Engineer: Which surface of the target, a DUF7693 domain-containing protein, does this antibody Fv cover?

Target sequence: MTHRRSPNARDVYQCLRNVALGVHHLEVAARRDGGLIDVGIQGWQLTLALDTEGLAHCVRCQAPDGEQAGLEHWQRYGTNPADLLSLWERTQLERLLAP

Starting Fv: VH: QVQLQQSGPRLVRPSQTLSLTCAISGDSVSNSKVAWSWIRQSPSRGLEWLGRTYYKSSWINDYAVSVKSRITVNPDTSRNQFTLQLNSVTPEDTALYYCARLILDADELPFDYWGQGTLVTVSS VL: QSALTQPASVSGSPGQSITISCTGTSSVDIDDEDLSWYQQHPDKAPKVLLYDLSKRPSGVSSRFSGSKSGNTASLTISGLQAEDQADYHCSSWAGSTYYVFGGGTKLTVL

Folding the sequences together gives this model.
């Protein structure tokens, strides 16, 4: 059995990009204290952090195959999925995340 | 081909600052696909990662908890090098110090190029 | 003391297979894609031997293989040769503690 790979920042970015483009639907599963929002996207589960300037980070994810990653994993490579979003993509996602 | 050439004093007195330089050829210190790291080796602790500096829209530093209050790693783009400064040294900081390049990409080698090493002794 | 525990020494004879272990302590869970092995000959810097648990860089012999069971990674050297006599270090990304190394294992070829 081959080992499954934890999602890297680009994998999660592509997932978010597809939502920004309207290709996939984002479902808000929960809104938690501290600006945390749990979302589902085509079998992905993400926790997103919003602050006063908008979408700040993806905190953690679970891919449809069950592999997980989070801030501490992506910090190995010096990036976060949210850092890869264009301004336009970020704006689209922030609209969808608004209460 | 990437080469890392180290320089700096080999004897430092307790309470002083240890300073080392790593000069880079074959790559740029501002290459955003890599991080520039310091790692030390001693008989009592083996290999110990100390910290890194790298450029992602701005300069970022990450430091090991054990030295975070005393360490600074600085890039120098004009000389294509980076430095280690470790303040308030004690004899426990005696070690062989290496600089190393780390690729910041999944599916790539970790520390792929290392300097030649500098044995620094902290002693009265 | 190290977040990754290795035996201090291992020995073997030419032609044998040997295994060097690397076990995560209570604060380190070894993930396949985070685990690397380094070979270090006397007076030389470490050199990447394996990364992502079992991937070999170009130029590394297929005699070197890596595996994991639970929270213990294993480096296996088959067909042991005199030039394999060196120190071997495991390393892992450990999240908030960044990179950690094992204490190192001295391999003696008898």
């Amino acid at each position: 059995m081959t080992h499954r790979r934890s999602p890297n920042a680009r994998d999660v970015y592509q997932c978010l990009r597809n939502v920004a483009l309207g290709v996939h639907h984002l479902e808000v599963a929960a809104r938690r204290d501290g600006g945390l929002i749990d979302v589902g996207i085509q079998g992905w589960q993400l926790t997103l952090a919003l602050d006063t300037e908008g979408l700040a980070h993806c905190v953690r994810c679970q891919a449809p195959d069950g592999e997980q990653a989070g801030l501490e994993h992506w910090q190995r490579y010096g990036t976060n999925p949210a850092d890869l979003l264009s301004l336009w993509e970020r704006t689209q996602l922030e609209r969808l995340l608004a209460p | 081909q990437v080469q890392l050439q180290q320089s700096g004093p080999r004897l430092v007195r307790p309470s002083q600052t240890l300073s080392l330089t790593c000069a880079i050829s074959g790559d740029s210190v501002s290459n955003s696909k890599v991080a520039w790291s310091w790692i030390r080796q001693s008989p009592s602790r083996g290999l110990e990662w100390l910290g890194r500096t790298y450029y992602k829209s701005s300069w970022i530093n990450d430091y090991a908890v054990s030295v975070k209050s005393r360490i600074t790693v600085n890039p120098d783009t004009s000389r294509n090098q980076f430095t280690l400064q470790l303040n308030s040294v004690t004899p426990e900081d005696t070690a062989l110090y290496y600089c190393a390049r780390l690729i910041l990409d999944a599916d790539e080698l970790p520390f792929d190029y290392w300097g030649q090493g500098t044995l620094v002794t902290v002693s009265s | 003391q190290s977040a990754l525990t290795q035996p201090a020494s291992v020995s073997g004879s030419p032609g044998q297979s040997i295994t060097i272990s690397c076990t995560g302590t209570s604060s380190v869970d070894i993930d396949d894609e985070d685990l690397s092995w380094y070979q270090q000959h006397p007076d030389k810097a470490p050199k990447v031997l394996l990364y992502d648990l079992s991937k070999r860089p170009s130029g590394v012999s297929s005699r070197f293989s890596g595996s994991k069971s639970g929270n213990t990674a294993s480096l296996t050297i088959s067909g042991l040769q005199a030039e394999d006599q060196a120190d071997y270090h495991c390393s892992s990304w450990a999240g908030s503690t960044y990179y950690v190394f094992g204490g190192g294992t001295k391999l003696t070829v008898l």

Analyst: It covers the target's basic N-terminal stretch, around Arg5, and a helical patch from Glu72 to Tyr77 that leads into a loop at Gly78. All structures and binding outcomes here are computed predictions, not measurements. HC and LC mark the binder's heavy and light chains, each numbered sequentially.

Engineer: The first trial is HC p.Ala106Glu, in CDR-H3, where the alanine rests against target Tyr77. What should I expect?

Analyst: Expect stronger binding, probably, so this becomes the baseline. The glutamate keeps the Tyr77 contact and reaches further, forming a salt bridge with target Arg5 and a hydrogen bond to Asn8. A longer, acidic side chain seems to suit this basic, polar stretch.

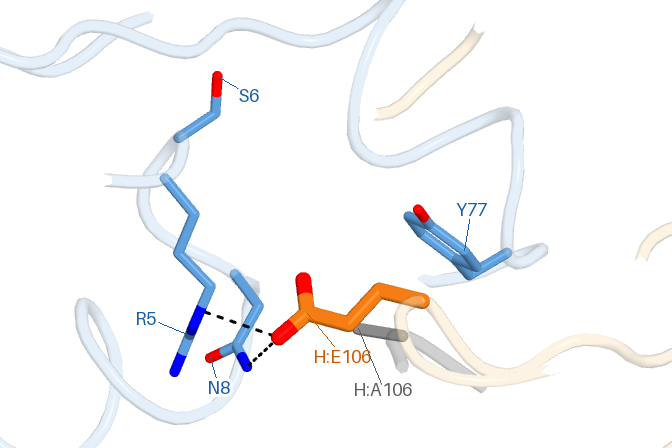
HC p.Ala106Glu is shown with the old side chain in gray, the new one in orange, and target Arg5, Ser6, Asn8 and Tyr77 in blue. In every panel, a dashed line is a polar contact in that particular model; the description keeps to bonds found in a majority of the models.

Engineer: Is HC p.Ser58Val/HC p.Leu104Asn/LC p.Gly95Glu a gain or a loss? HC Ser58 has no stable contact, HC Leu104 lies against target Tyr77, and LC Gly95 grazes target Glu72.

Analyst: Seemingly a large loss in predicted binding, and the baseline stays. No reliable bound arrangement emerges. Putting a polar amide against the Tyr77 ring may be costly, but the trial cannot separate the three substitutions.

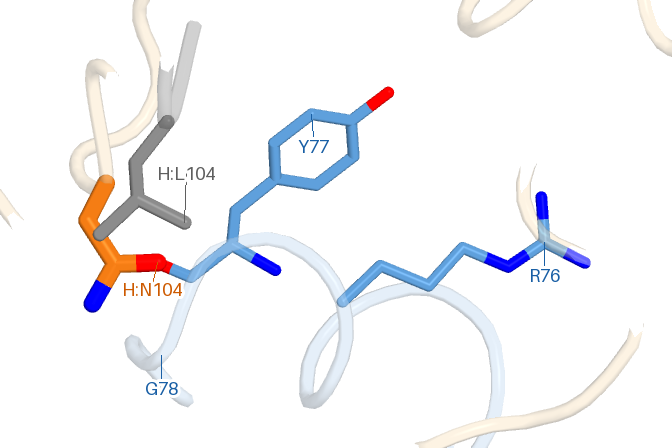
HC p.Leu104Asn is shown beside target Arg76, Tyr77 and Gly78.

Engineer: HC Arg52 hydrogen-bonds to the backbone of target Gln75 and Arg76, HC Tyr54 covers target Gly78, and LC Tyr98 leans on target Gln75. Is HC p.Arg52Phe/HC p.Tyr54His/LC p.Tyr98His worth synthesizing for tighter binding?

Analyst: No, it is predicted to bind far worse, and is dropped. The Fv cannot be placed on the target with confidence. Phenylalanine cannot supply arginine's hydrogen bonds, which is one plausible cause, though either histidine could contribute.

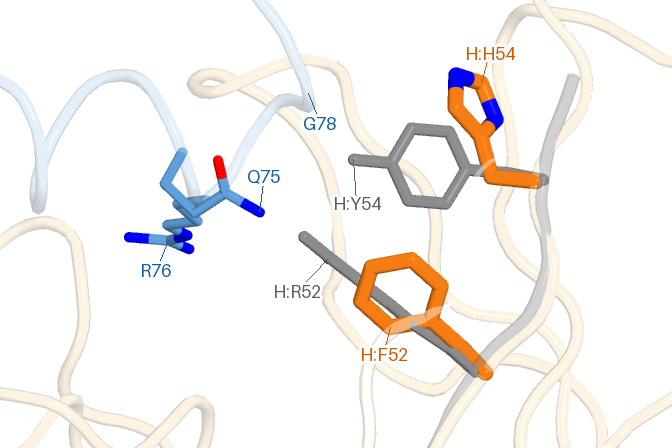
HC p.Arg52Phe/HC p.Tyr54His is laid onto the earlier design's pose, near target Gln75, Arg76 and Gly78.

Engineer: I need a binder at least as good as the baseline. Does HC p.Glu106Thr clear that bar? It replaces the glutamate touching target Arg5, Asn8 and Tyr77.

Analyst: No, it is predicted to fall far short, with no dependable complex. Threonine lacks glutamate's reach and charge. So does the original alanine, which still gives a modelled interface, so threonine's branching near the backbone may also suit this loop poorly.

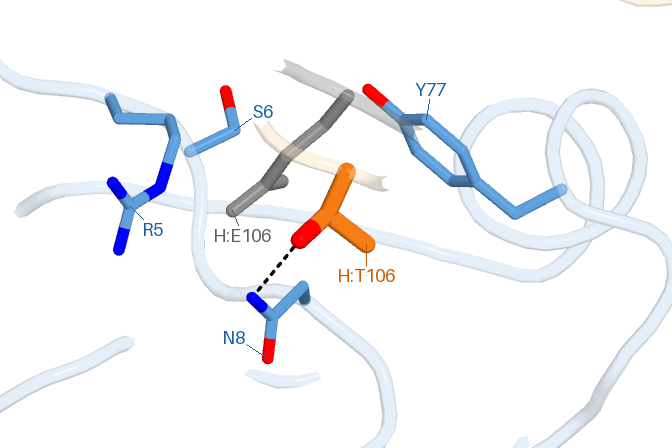
HC p.Glu106Thr is shown with target Arg5, Ser6, Asn8 and Tyr77.

Engineer: How does HC p.Tyr54Thr fare against the baseline? That CDR-H2 tyrosine lies over target Gly78.

Analyst: It fares far worse in the predictions, and its placement becomes uncertain. Glycine leaves the target backbone exposed, and a broad ring can probably cover it in a way that a short threonine cannot.

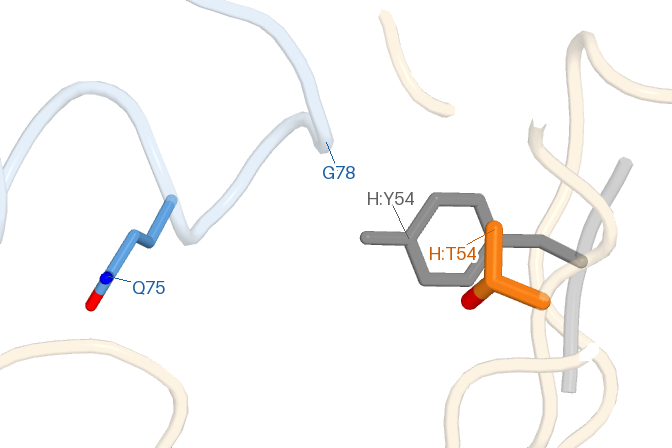
HC p.Tyr54Thr is shown near target Gln75 and Gly78.

Engineer: What would you expect from HC p.Arg52Met alone, at the CDR-H2 arginine that bonds to the backbone of target Gln75 and Arg76?

Analyst: Expect much weaker binding, with no convincing docked structure. Methionine keeps much of the length but has neither a charge nor side-chain hydrogen-bond donors. Backbone carbonyls are often exposed where a helix ends, which likely makes arginine a good partner here.

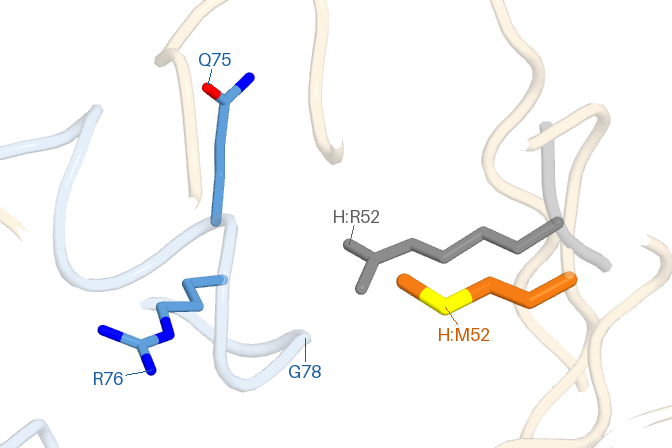
HC p.Arg52Met is shown with target Gln75, Arg76 and Gly78.

Engineer: LC p.Tyr98Leu changes the CDR-L3 tyrosine resting on target Gln75. Gain or loss?

Analyst: A predicted gain, and it joins HC Glu106 in the baseline. The leucine only brushes Gln75, but contacts shift around target Arg76. HC Leu102 and LC Asp34 now press against it, and the HC Ile103 backbone hydrogen-bonds to it, while the LC Glu33 backbone lets go. The smaller side chain may let the loops settle more closely around that arginine.

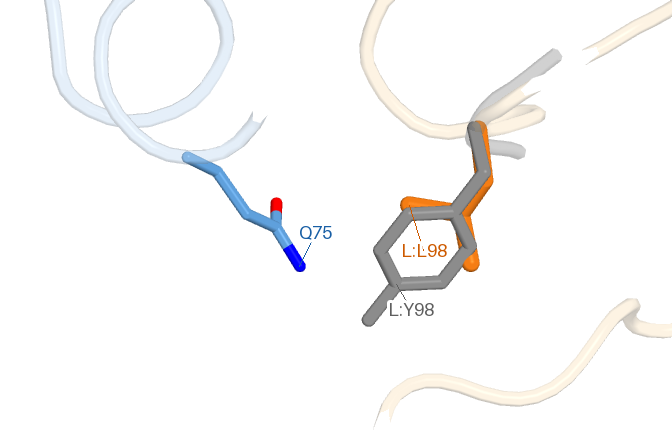
LC p.Tyr98Leu is shown next to target Gln75.

Engineer: Is HC p.Ser58Arg worth synthesizing if I want tighter binding? This CDR-H2 serine has no lasting contact with the target.

Analyst: Probably not; predicted binding is about unchanged, so the baseline keeps serine. The arginine finds no steady partner either, which presumably explains why the added charge matters so little.

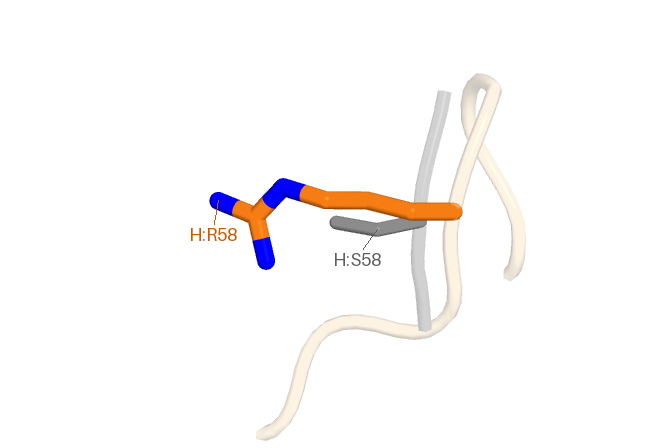
HC p.Ser58Arg is shown with no target residue close enough to draw.

Engineer: LC p.Val28Phe alters a CDR-L1 valine that also lacks a stable target contact. Does it at least match the baseline?

Analyst: No, its predicted binding falls short. The phenylalanine does not engage the target, yet HC Leu102, HC Ile103 and LC Asp34 lose their recently gained contacts with target Arg76. LC Glu33 picks up hydrogen bonds to target Ser6 and Arg76. The extra bulk may shift the loops indirectly.

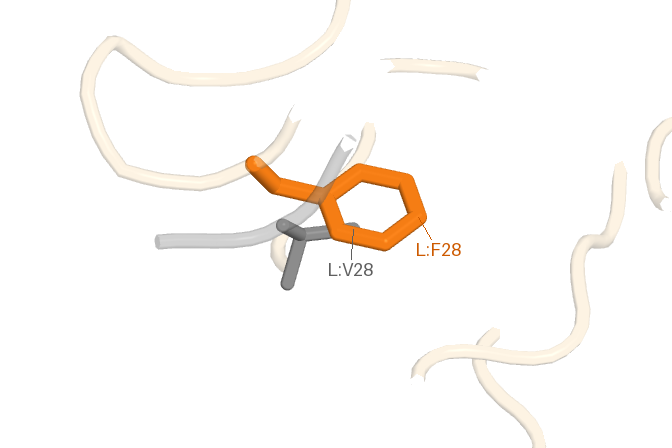
LC p.Val28Phe is shown without any target residue in drawing range.

Engineer: How does HC p.Leu109Pro fare? That leucine is in CDR-H3, with no persistent target contact.

Analyst: It is predicted to fare worse, and is set aside. Proline makes no steady contact itself, but target Arg76 loses its packing against HC Leu102 and LC Tyr99 and its bond to HC Ile103, while regaining the LC Glu33 backbone bond. Proline's constrained backbone probably reshapes the loop that helps hold Arg76.

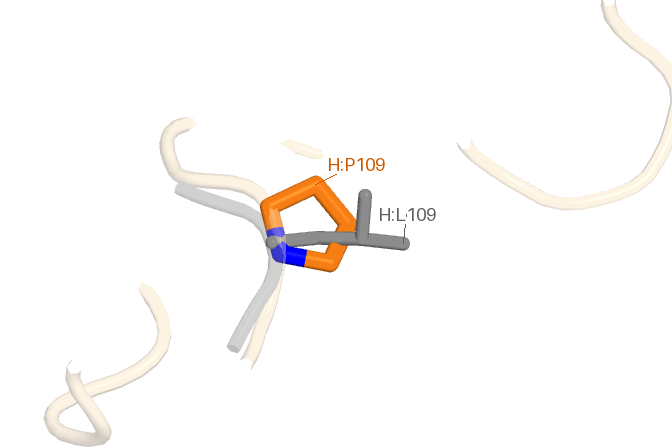
HC p.Leu109Pro is shown with no target residue near enough to appear.

Engineer: What should I expect from HC p.Leu104Ile/HC p.Glu106Ala/LC p.Gly95Glu? In the baseline, HC Leu104 touches target Tyr77, HC Glu106 touches target Asn8 and Tyr77, and LC Gly95 skims target Glu72.

Analyst: Expect far weaker binding, so none of these is kept. There is no trustworthy complex to inspect. Returning to alanine undoes an earlier gain, but the starting design forms an interface with it, so the other substitutions may share the blame.

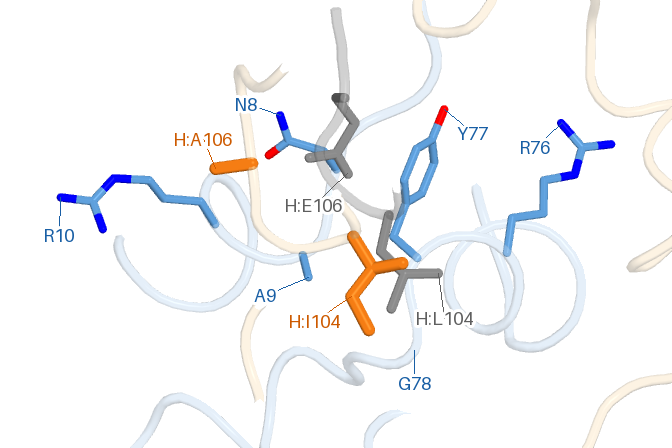
HC p.Leu104Ile/HC p.Glu106Ala is shown with target residues including Asn8, Arg10, Arg76 and Tyr77.

Engineer: Is HC p.Ile60Tyr/HC p.Ile103Pro/LC p.Glu33Arg a gain or a loss? HC Ile60 has no stable contact, the HC Ile103 backbone bonds to target Arg76, and LC Glu33 forms a salt bridge with target Arg5.

Analyst: Seemingly a large gain in predicted binding, and all three enter the baseline. LC Arg33, in CDR-L1, forms a salt bridge with target Asp11, hydrogen-bonds to the Ser6 backbone, and lies against Asn8 and Arg5, despite sharing the latter's charge. HC Pro103 keeps the backbone bond, and HC Tyr60 has no steady partner.

Elsewhere, HC Glu106 gains a salt bridge with target Arg10, and HC Lys56 a hydrogen bond to target Thr79. Target Arg76 loses its salt bridge and packing with LC Asp34, and now sits near the like-charged HC Arg52. Reaching Asp11 and stiffening CDR-H3 with proline could both outweigh those costs, but no substitution can be credited alone.

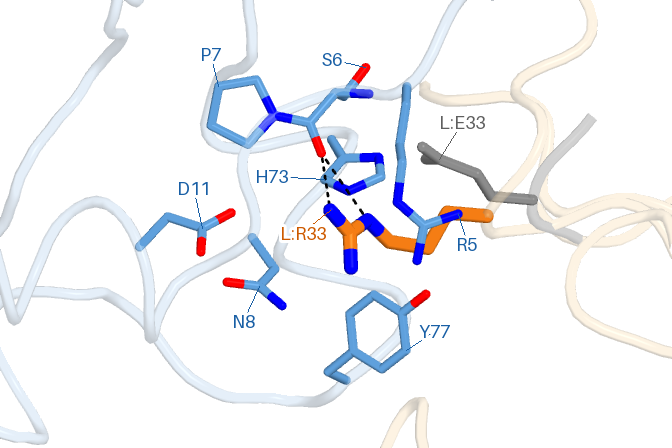
LC p.Glu33Arg is shown with target residues including Arg5, Ser6, Asn8 and Asp11.

Engineer: HC Arg52 still bonds to the backbone of target Gln75 and Arg76, but is now close to Arg76's positive charge. Is HC p.Arg52Glu worth synthesizing?

Analyst: No, it is expected to bind far worse, and no clear binding mode remains. Glutamate offers the opposite charge but cannot donate hydrogen bonds to backbone carbonyls. Those bonds apparently matter more than the repulsion.

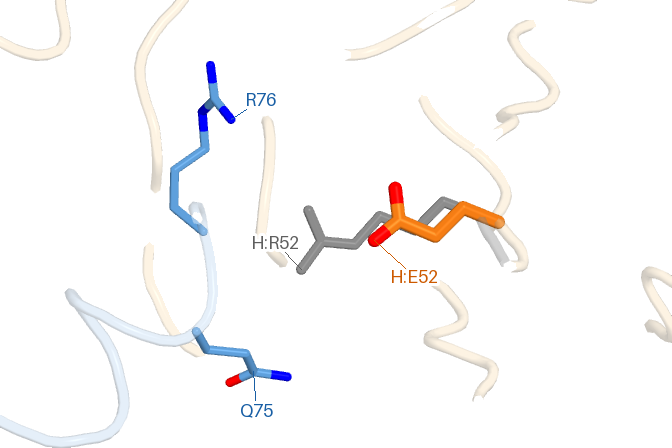
HC p.Arg52Glu is laid onto the earlier design's pose, beside target Gln75 and Arg76.

Engineer: HC p.Arg52Asn puts a neutral amide at that same backbone contact. Is it at least as good as the baseline?

Analyst: No, it is predicted to fall far short, again without a reliable placement. Asparagine can donate hydrogen bonds, but it is probably too short to reach, and it lacks the positive charge that suits this end of a helix.

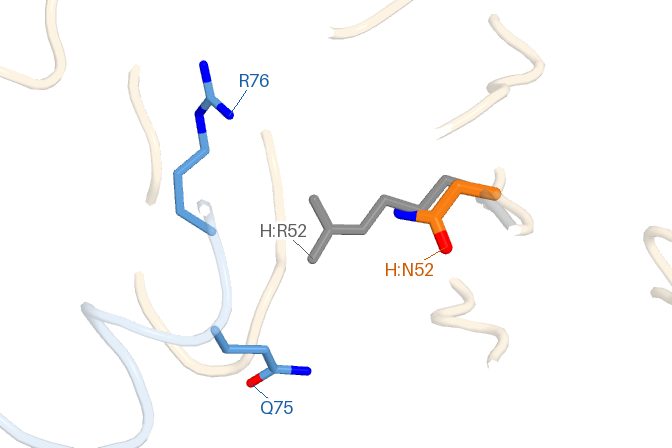
HC p.Arg52Asn is overlaid on the earlier design's pose, with target Gln75 and Arg76.

Engineer: How does HC p.Leu104Thr fare, replacing the CDR-H3 leucine against target Tyr77?

Analyst: It fares far worse in the predictions, leaving no credible complex, and the baseline stands. Smaller, more polar threonine likely covers the ring poorly. The variants carrying asparagine or isoleucine here also lose, which hints that leucine's shape matters too, although both include other substitutions.

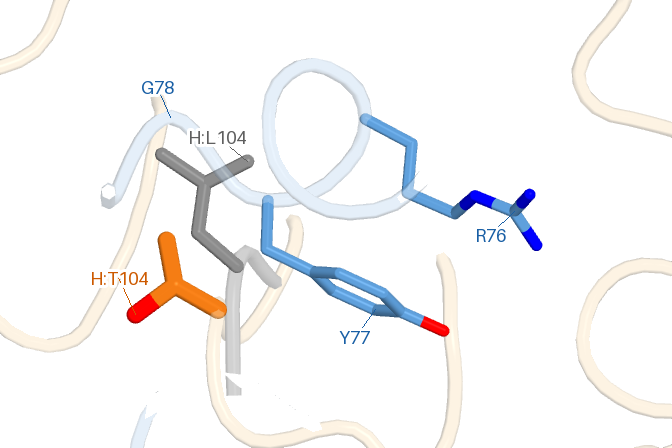
HC p.Leu104Thr is shown with target Arg76, Tyr77 and Gly78.

Engineer: Which design is best overall?

Analyst: The one carrying HC p.Ile60Tyr/HC p.Ile103Pro/HC p.Ala106Glu/LC p.Glu33Arg/LC p.Tyr98Leu. It is predicted to bind far better than the start, with a confidently modelled interface.

Its sequence: VH: QVQLQQSGPRLVRPSQTLSLTCAISGDSVSNSKVAWSWIRQSPSRGLEWLGRTYYKSSWYNDYAVSVKSRITVNPDTSRNQFTLQLNSVTPEDTALYYCARLPLDEDELPFDYWGQGTLVTVSS VL: QSALTQPASVSGSPGQSITISCTGTSSVDIDDRDLSWYQQHPDKAPKVLLYDLSKRPSGVSSRFSGSKSGNTASLTISGLQAEDQADYHCSSWAGSTLYVFGGGTKLTVL

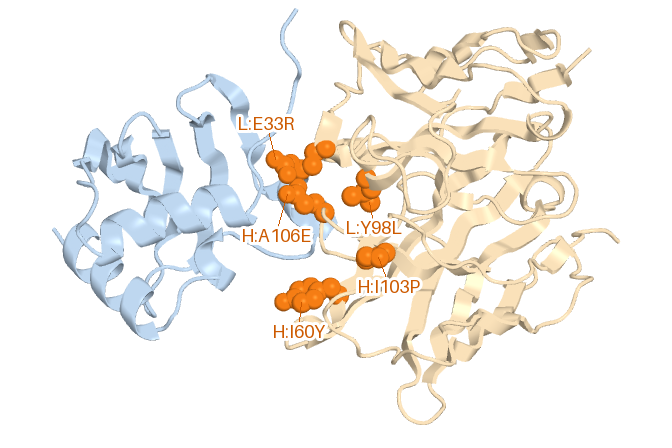
The whole final complex shows the target in pale blue and the binder in pale orange, with side chains that differ from the start as orange spheres.

Engineer: What does this target want from a binder?

Analyst: At the helix end, the predictions favor a long, positive hydrogen-bond donor, HC Arg52, for the backbone of target Gln75 and Arg76. They also favor an aromatic HC Tyr54 over target Gly78 and a hydrophobic HC Leu104 against target Tyr77. Target Arg76 is held by HC Leu102, LC Trp93, LC Tyr99 and the HC Pro103 backbone, with leucine preferred to tyrosine at LC position 98.

Along the N-terminal stretch, the favored design mostly offers acids: HC Glu106 and Asp107 for target Arg10, LC Asp29 and Asp31 for target Arg4, and LC Asp52 for target Arg5. LC Arg33 pairs with target Asp11, though its support comes only from a combined trial.

The predictions argue against replacing HC Arg52, or shortening HC Tyr54, Leu104 or Glu106. They also disfavor phenylalanine at LC position 28 and proline at HC position 109, which make no steady target contact yet appear to loosen the fit around target Arg76.